Biochemist: Which surface of this Bacteroidales DUF4286 domain-containing protein does the nanobody cover?

The target is: MIVYNTTFHAHNDAVERFLEWLRAEYIPKATVDGRLSEPRLTLVLNAEESDGRNYSLQFRASDVDTLRAWYEEVGDDLVEEMAKRFGHQVAGFSTLLEEVDL

The starting binder is: QVQLVESGGGLVQAGGSLRLSCAASERTIFIKGMGWFRQAPGKEREFVAAIKWKDNSTDYADSVKGRFTISRDNNKNTISLQMNSLKPEDTAVYYCAAIIGEPFRGGGVDELHWGQGTQVTVSS

In silico complex, binder last:
Amino acid sequence: MIVYNTTFHAHNDAVERFLEWLRAEYIPKATVDGRLSEPRLTLVLNAEESDGRNYSLQFRASDVDTLRAWYEEVGDDLVEEMAKRFGHQVAGFSTLLEEVDL
Amino acid sequence: QVQLVESGGGLVQAGGSLRLSCAASERTIFIKGMGWFRQAPGKEREFVAAIKWKDNSTDYADSVKGRFTISRDNNKNTISLQMNSLKPEDTAVYYCAAIIGEPFRGGGVDELHWGQGTQVTVSS
Repeated sequence: MIVYNTTFHAHNDAVERFLEWLRAEYIPKATVDGRLSEPRLTLVLNAEESDGRNYSLQFRASDVDTLRAWYEEVGDDLVEEMAKRFGHQVAGFSTLLEEVDL
Repeated sequence: QVQLVESGGGLVQAGGSLRLSCAASERTIFIKGMGWFRQAPGKEREFVAAIKWKDNSTDYADSVKGRFTISRDNNKNTISLQMNSLKPEDTAVYYCAAIIGEPFRGGGVDELHWGQGTQVTVSS
């Protein structure tokens, strides 16, 4: 299983609007076809707070090929929509993780 | 780091054919496009062909239209360049290039990556 993690920095004046958009639009659209599942949104703690807050949003995917197909067909458009809505008030960085058996 | 691995270069007589391949690492997700450039000795690097990931649209330099075909393996991060009817003026080092997006980073963060190049030599 692959974990698709994105850590977002949202400026203080956009945090509420961003979280609302994630819940109402981004997450439903990202998961509707089942290629991404198990959304998990967390606040990053212990950061020096300045002009915003950091959030981690994770999804699970069965493998890298599934995630790549999803990104090409769905994800790229969602990234573009986020940029149009929030501009410089929200930015993020994505990390691909592989689950390791315990 | 994105790594581009090229293959298929070599020596061929005029009128012949070669097929170049380029593969990006299988873990590379955010490709926006890939293509080929070439550089002959003493000349500037010039565009040859490209394919966009979003819609698979292709673009070619005028000098290669009708002779060269770029293609993508839909299930892999791999492109090919079929080069037919080769001419001595096609002699160059051919470079694979990829544009890799950084989702959510905002403006100007797409990164251009280059392969090591592969020599194509067309003898008369």

Structural biologist: It covers an acid-rich helical stretch and neighbouring strands bearing aromatic side chains. All structures and binding outcomes here are computed predictions, not assay measurements. Numbering runs sequentially along each chain, without an antibody scheme.

Biochemist: In the binder's CDR1, what do isoleucine 29 to valine and phenylalanine 30 to isoleucine do?

Structural biologist: They are predicted to impair binding. Originally, Ile29 rests against target Arg68, Tyr71 and Leu96, and Phe30 against target Tyr4, Tyr71 and Ser94. The variant cannot be placed reliably, so its contacts are unknown.

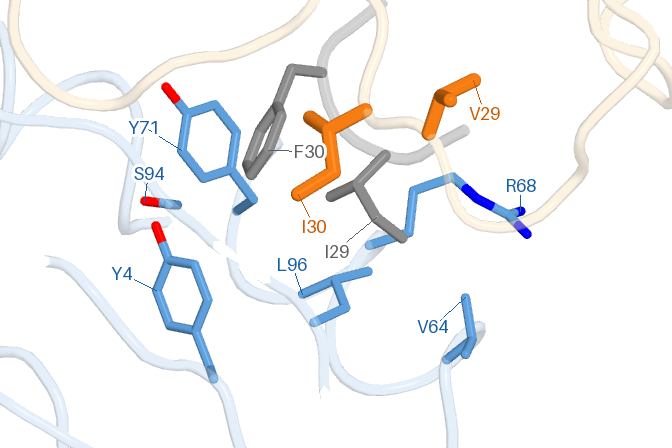
Isoleucine 29 to valine and phenylalanine 30 to isoleucine near target Tyr71 and Leu96, with old side chains gray, new ones orange and target residues blue. Dashes in these pictures mark polar contacts in a single prediction; only those that persist from model to model count as bonds in the text.

Biochemist: And glutamate 26 to tyrosine, lysine 54 to arginine, proline 103 to tryptophan and arginine 105 to histidine?

Structural biologist: Predicted binding is about unchanged. Lys54 forms salt bridges with target Asp76, Asp77 and Glu80, whereas Arg54 keeps only Asp77, and position 26 loses its hydrogen bond to target Arg68. Trp103 and His105 meet target Phe93 and Ala91 respectively, and new CDR3 backbone bonds may offset the losses.

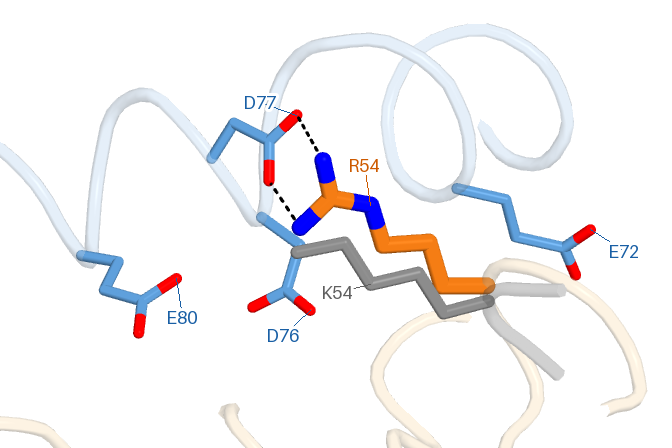
Lysine 54 to arginine near target Asp76, Asp77 and Glu80.

Biochemist: What about threonine 28 to histidine, phenylalanine 30 to tyrosine, lysine 54 to glutamine and proline 103 to leucine?

Structural biologist: Impaired binding is predicted. Glutamine lacks the charge behind Lys54's salt bridges, but without a dependable pose no single mutation can be blamed.

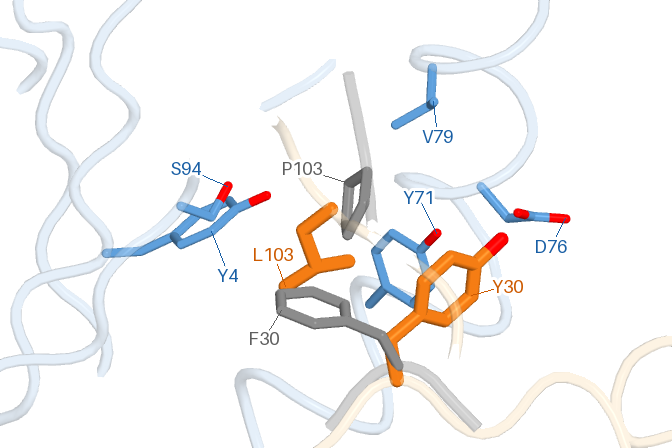
Proline 103 to leucine and phenylalanine 30 to tyrosine, overlaid on the earlier pose near target Tyr71 and Val79.

Biochemist: Arginine 27 to valine, tryptophan 53 to arginine, proline 103 to valine and phenylalanine 104 to valine?

Structural biologist: This set is also predicted to impair binding, and its placement is uncertain. It removes Arg27's salt bridge to target Glu98 and the Phe104 ring lodged among target Phe8, Val79 and Met82, a hydrophobic pocket that valine may underfill.

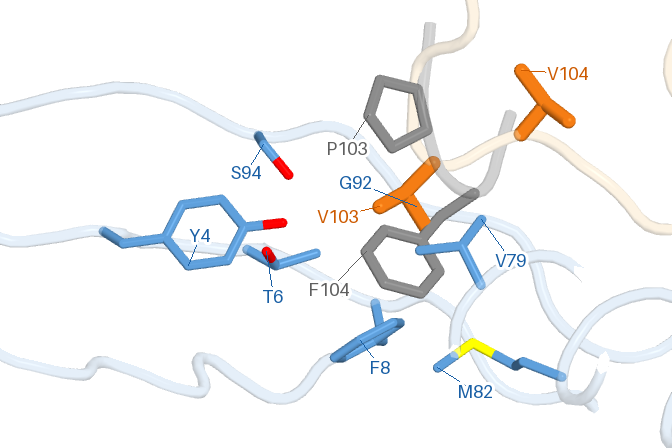
Phenylalanine 104 to valine and proline 103 to valine near target Phe8, Val79 and Met82.

Biochemist: How do phenylalanine 30 to asparagine and proline 103 to glycine fare?

Structural biologist: They leave predicted binding much the same, so the start remains the running best. Asn30 retains contact with target Tyr71, while Gly103 only grazes target Tyr71 and Val79, where proline packs. A new backbone bond between binder Arg105 and target Gly92 may compensate.

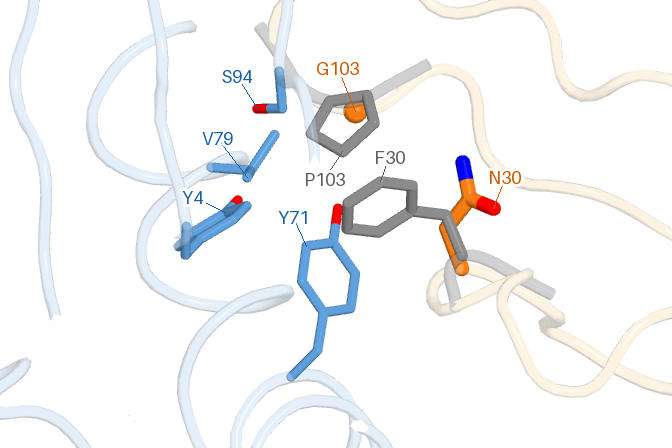
Phenylalanine 30 to asparagine and proline 103 to glycine near target Tyr71 and Val79.

Biochemist: And phenylalanine 30 to isoleucine with lysine 54 to alanine?

Structural biologist: The pair is predicted to impair binding. No trustworthy pose emerges, though giving up both Phe30's packing and Lys54's salt bridges is a plausible cause.

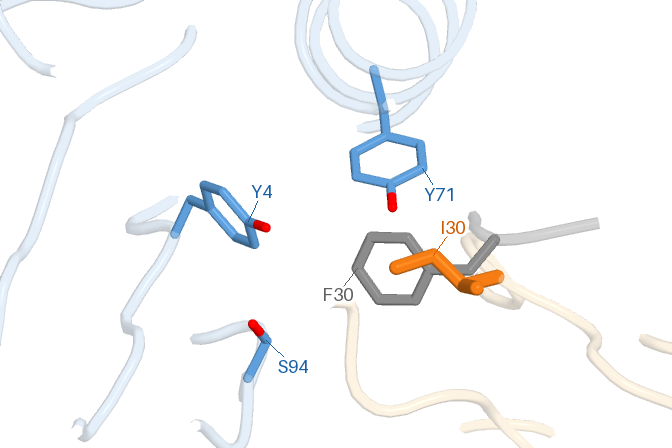
Phenylalanine 30 to isoleucine near target Tyr4, Tyr71 and Ser94.

Biochemist: What of isoleucine 29 to histidine with phenylalanine 30 to leucine?

Structural biologist: Again the prediction is impaired binding. Both original side chains lean on target Tyr71, but the variant's position is too uncertain to show what replaces that packing.

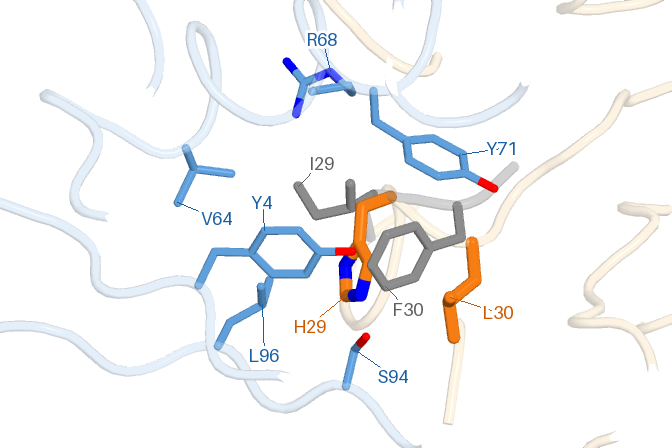
Isoleucine 29 to histidine and phenylalanine 30 to leucine, overlaid on the earlier pose near target Tyr71 and Leu96.

Biochemist: Arginine 27 to tyrosine, threonine 28 to glycine, phenylalanine 30 to tyrosine and arginine 105 to tyrosine?

Structural biologist: Together they are predicted to impair binding. The charge pairing with target Glu98 disappears, as does the arginine lying against target Phe93. With no settled pose, the cause stays open.

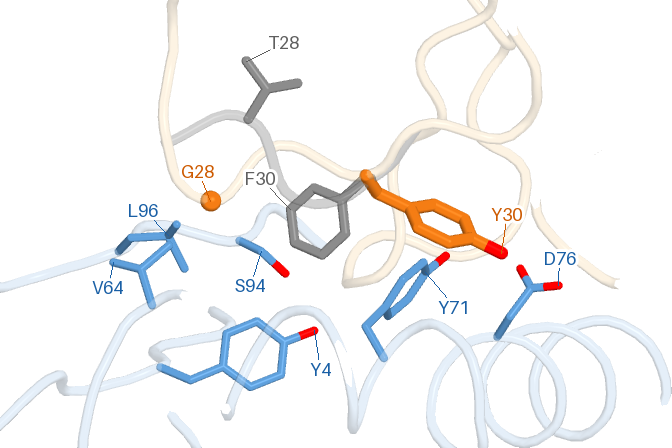
Phenylalanine 30 to tyrosine and threonine 28 to glycine, overlaid on the earlier pose near target Tyr4 and Tyr71.

Biochemist: In CDR3, what about glutamate 102 to asparagine and proline 103 to glutamate?

Structural biologist: These are predicted to improve binding, and the variant becomes the running best. Glu102 only brushes target Phe93, whereas Asn102 makes a backbone-to-backbone hydrogen bond with target Ser94. Position 103 moves from target Tyr71 and Val79 onto Phe93. Replacing the rigid proline may help the loop align with the strand, though neither mutation is tested alone.

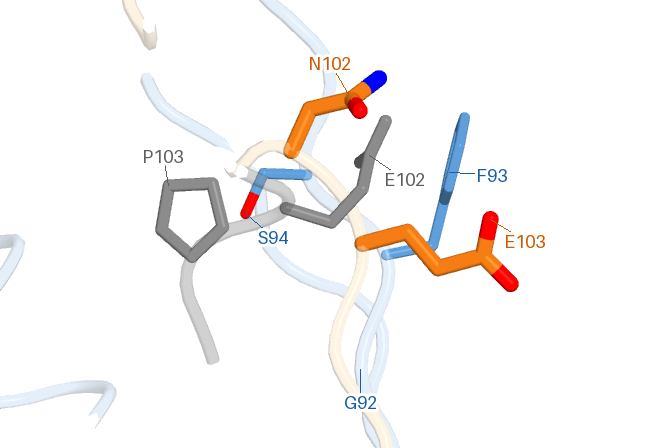
Proline 103 to glutamate and glutamate 102 to asparagine near target Phe93 and Ser94, with the old binder overlaid on the new pose.

Biochemist: From there, isoleucine 29 to valine and tryptophan 53 to methionine?

Structural biologist: Binding is predicted to improve greatly, and both carry forward. Val29 keeps isoleucine's contacts with target Leu67, Arg68 and Leu96. Met53 still touches target Glu72, without tryptophan's hydrogen bond. Binder Lys32 gains packing against target Tyr71 and Asp76, so the smaller side chains may allow closer seating. Valine's presence here suggests that the first variant's trouble lies with Ile30 or the different background.

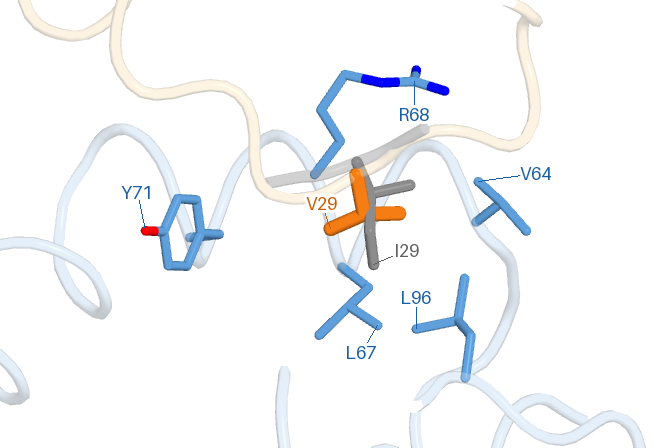
Isoleucine 29 to valine near target Leu67, Arg68 and Leu96.

Biochemist: What do arginine 105 to methionine and glycine 106 to histidine do?

Structural biologist: They are predicted to impair binding. Position 105 stays marginal, while His106 adds contacts around target His88, Val90 and Ala91. Binder Phe104 loses target Val90, but the contacts do not clearly explain the result.

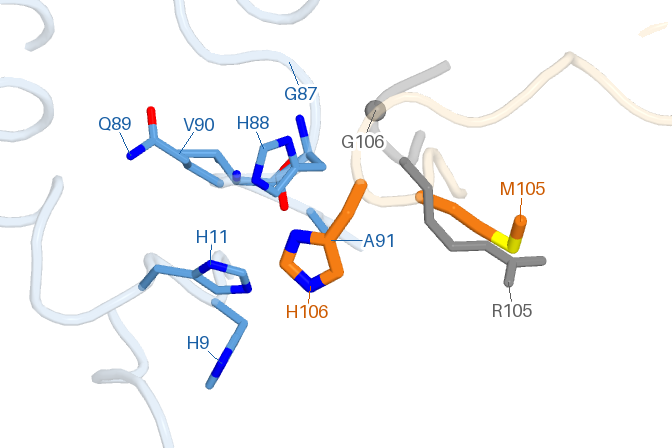
Glycine 106 to histidine and arginine 105 to methionine near target His88, Val90 and Ala91.

Biochemist: And valine 29 to threonine with phenylalanine 30 to isoleucine?

Structural biologist: A large impairment of binding is predicted. Thr29 loses target Leu67 and Leu96, and Ile30 keeps only target Tyr71. Binder Arg27 also loses its bridge to target Glu98. Threonine is about valine's size, but its hydroxyl probably suits those leucines poorly.

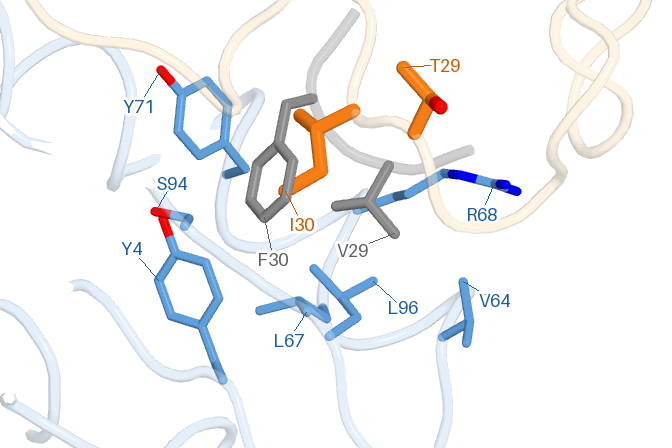
Phenylalanine 30 to isoleucine and valine 29 to threonine near target Leu67, Tyr71 and Leu96.

Biochemist: How about glycine 101 to asparagine and phenylalanine 104 to tyrosine?

Structural biologist: This variant is predicted to impair binding severely. Position 101 hardly engages either way. Tyr104 preserves the backbone bond to target Gly92 but loses packing against it and target Phe8, suggesting that the pocket accommodates an added hydroxyl badly.

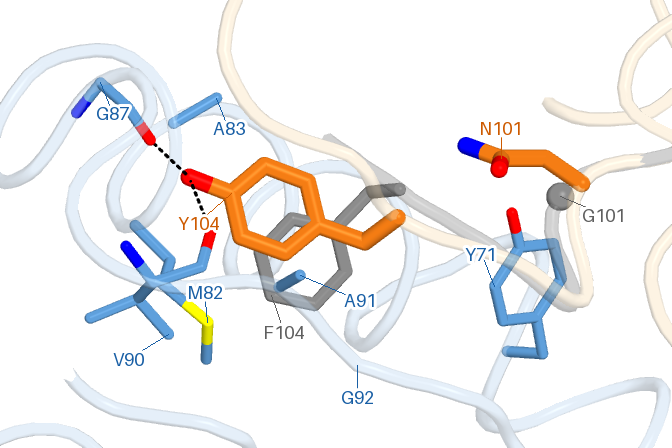
Phenylalanine 104 to tyrosine and glycine 101 to asparagine near target Tyr71, Met82 and Gly92.

Biochemist: Threonine 28 to aspartate, lysine 32 to arginine, isoleucine 99 to leucine and valine 109 to aspartate?

Structural biologist: Improved binding is predicted, making this the running best. Lys32 pairs with target Asp76, while arginine's broader charged group also reaches target Glu80. Position 28 loses a backbone bond to target Arg68, but binder Glu26 gains a salt bridge there. Positions 99 and 109 make no lasting contact before or after. The added bridges may explain the gain, though no mutation is isolated.

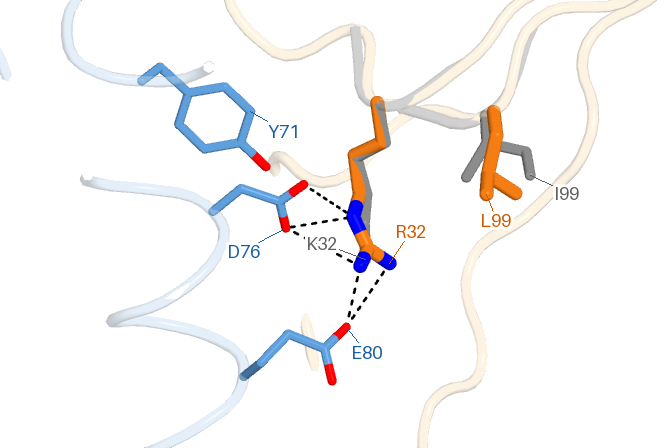
Lysine 32 to arginine and isoleucine 99 to leucine, with target Tyr71, Asp76 and Glu80.

Biochemist: What about arginine 32 to glutamine and methionine 53 to tyrosine?

Structural biologist: They are predicted to impair binding sharply. Gln32 hydrogen-bonds to target Tyr71 and Asp76 but cannot keep the salt bridges to Asp76 and Glu80. Tyr53, like methionine, lies against target Glu72, so lost charge is the likelier cause, although bulk may contribute.

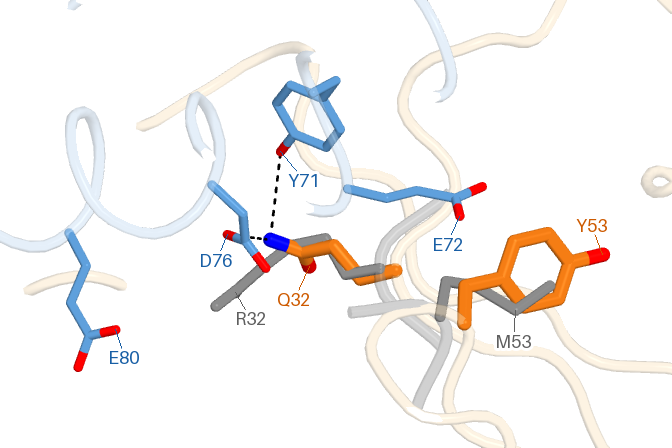
Arginine 32 to glutamine and methionine 53 to tyrosine near target Glu72, Asp76 and Glu80.

Biochemist: And methionine 53 to leucine with glycine 106 to alanine?

Structural biologist: The prediction is impaired binding. Leu53 still meets target Glu72, and Ala106 presses on target Gly87 and His88, which glycine only skims. Binder Phe30 loses target Leu96, perhaps reflecting a shift in seating.

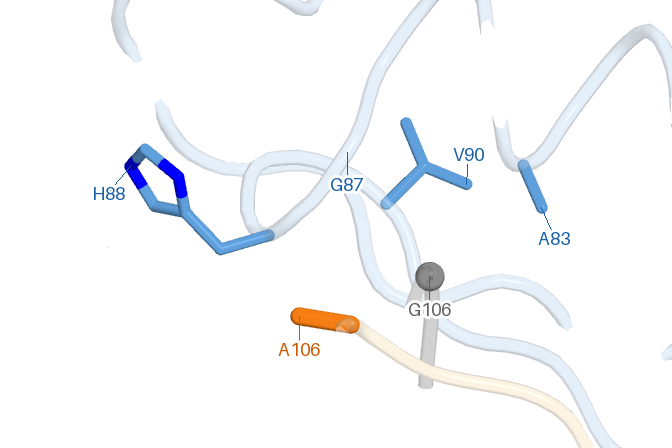
Glycine 106 to alanine near target Gly87 and His88.

Biochemist: Which design is best overall?

Structural biologist: The one carrying Asp28, Val29, Arg32, Met53, Leu99, Asn102, Glu103 and Asp109. It has a confidently modelled interface and is predicted to bind far better than the start.

Its sequence is: QVQLVESGGGLVQAGGSLRLSCAASERDVFIRGMGWFRQAPGKEREFVAAIKMKDNSTDYADSVKGRFTISRDNNKNTISLQMNSLKPEDTAVYYCAALIGNEFRGGGDDELHWGQGTQVTVSS

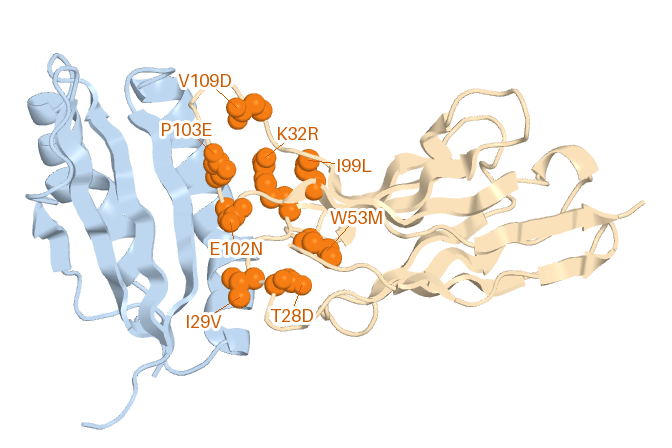
The final complex, with the target pale blue, the binder pale orange and side chains differing from the start as orange spheres.

Biochemist: So what does this target want from a binder?

Structural biologist: The predictions favor hydrophobic anchors combined with complementary charge. Binder Phe104 fills the pocket at target Phe8, Val79 and Met82, while compact Val29 and aromatic Phe30 cover the patch around target Leu67, Tyr71 and Leu96. Positive side chains at binder positions 32 and 54 match target Asp76, Asp77 and Glu80, and binder Glu26 pairs with target Arg68. The favored binder also has a flexible methionine at 53, and backbone bonds from 102 and 104 to target Ser94 and Gly92.

In the binder, the predictions discourage polar groups at 29, valine or tyrosine at 104, glutamine at 32 and enlarging Gly106. Isoleucine, leucine and tyrosine at 30 appear only in variants with poorer predicted binding, although asparagine is tolerated alongside Gly103. Every variant combines mutations, so these preferences for individual positions remain inferences.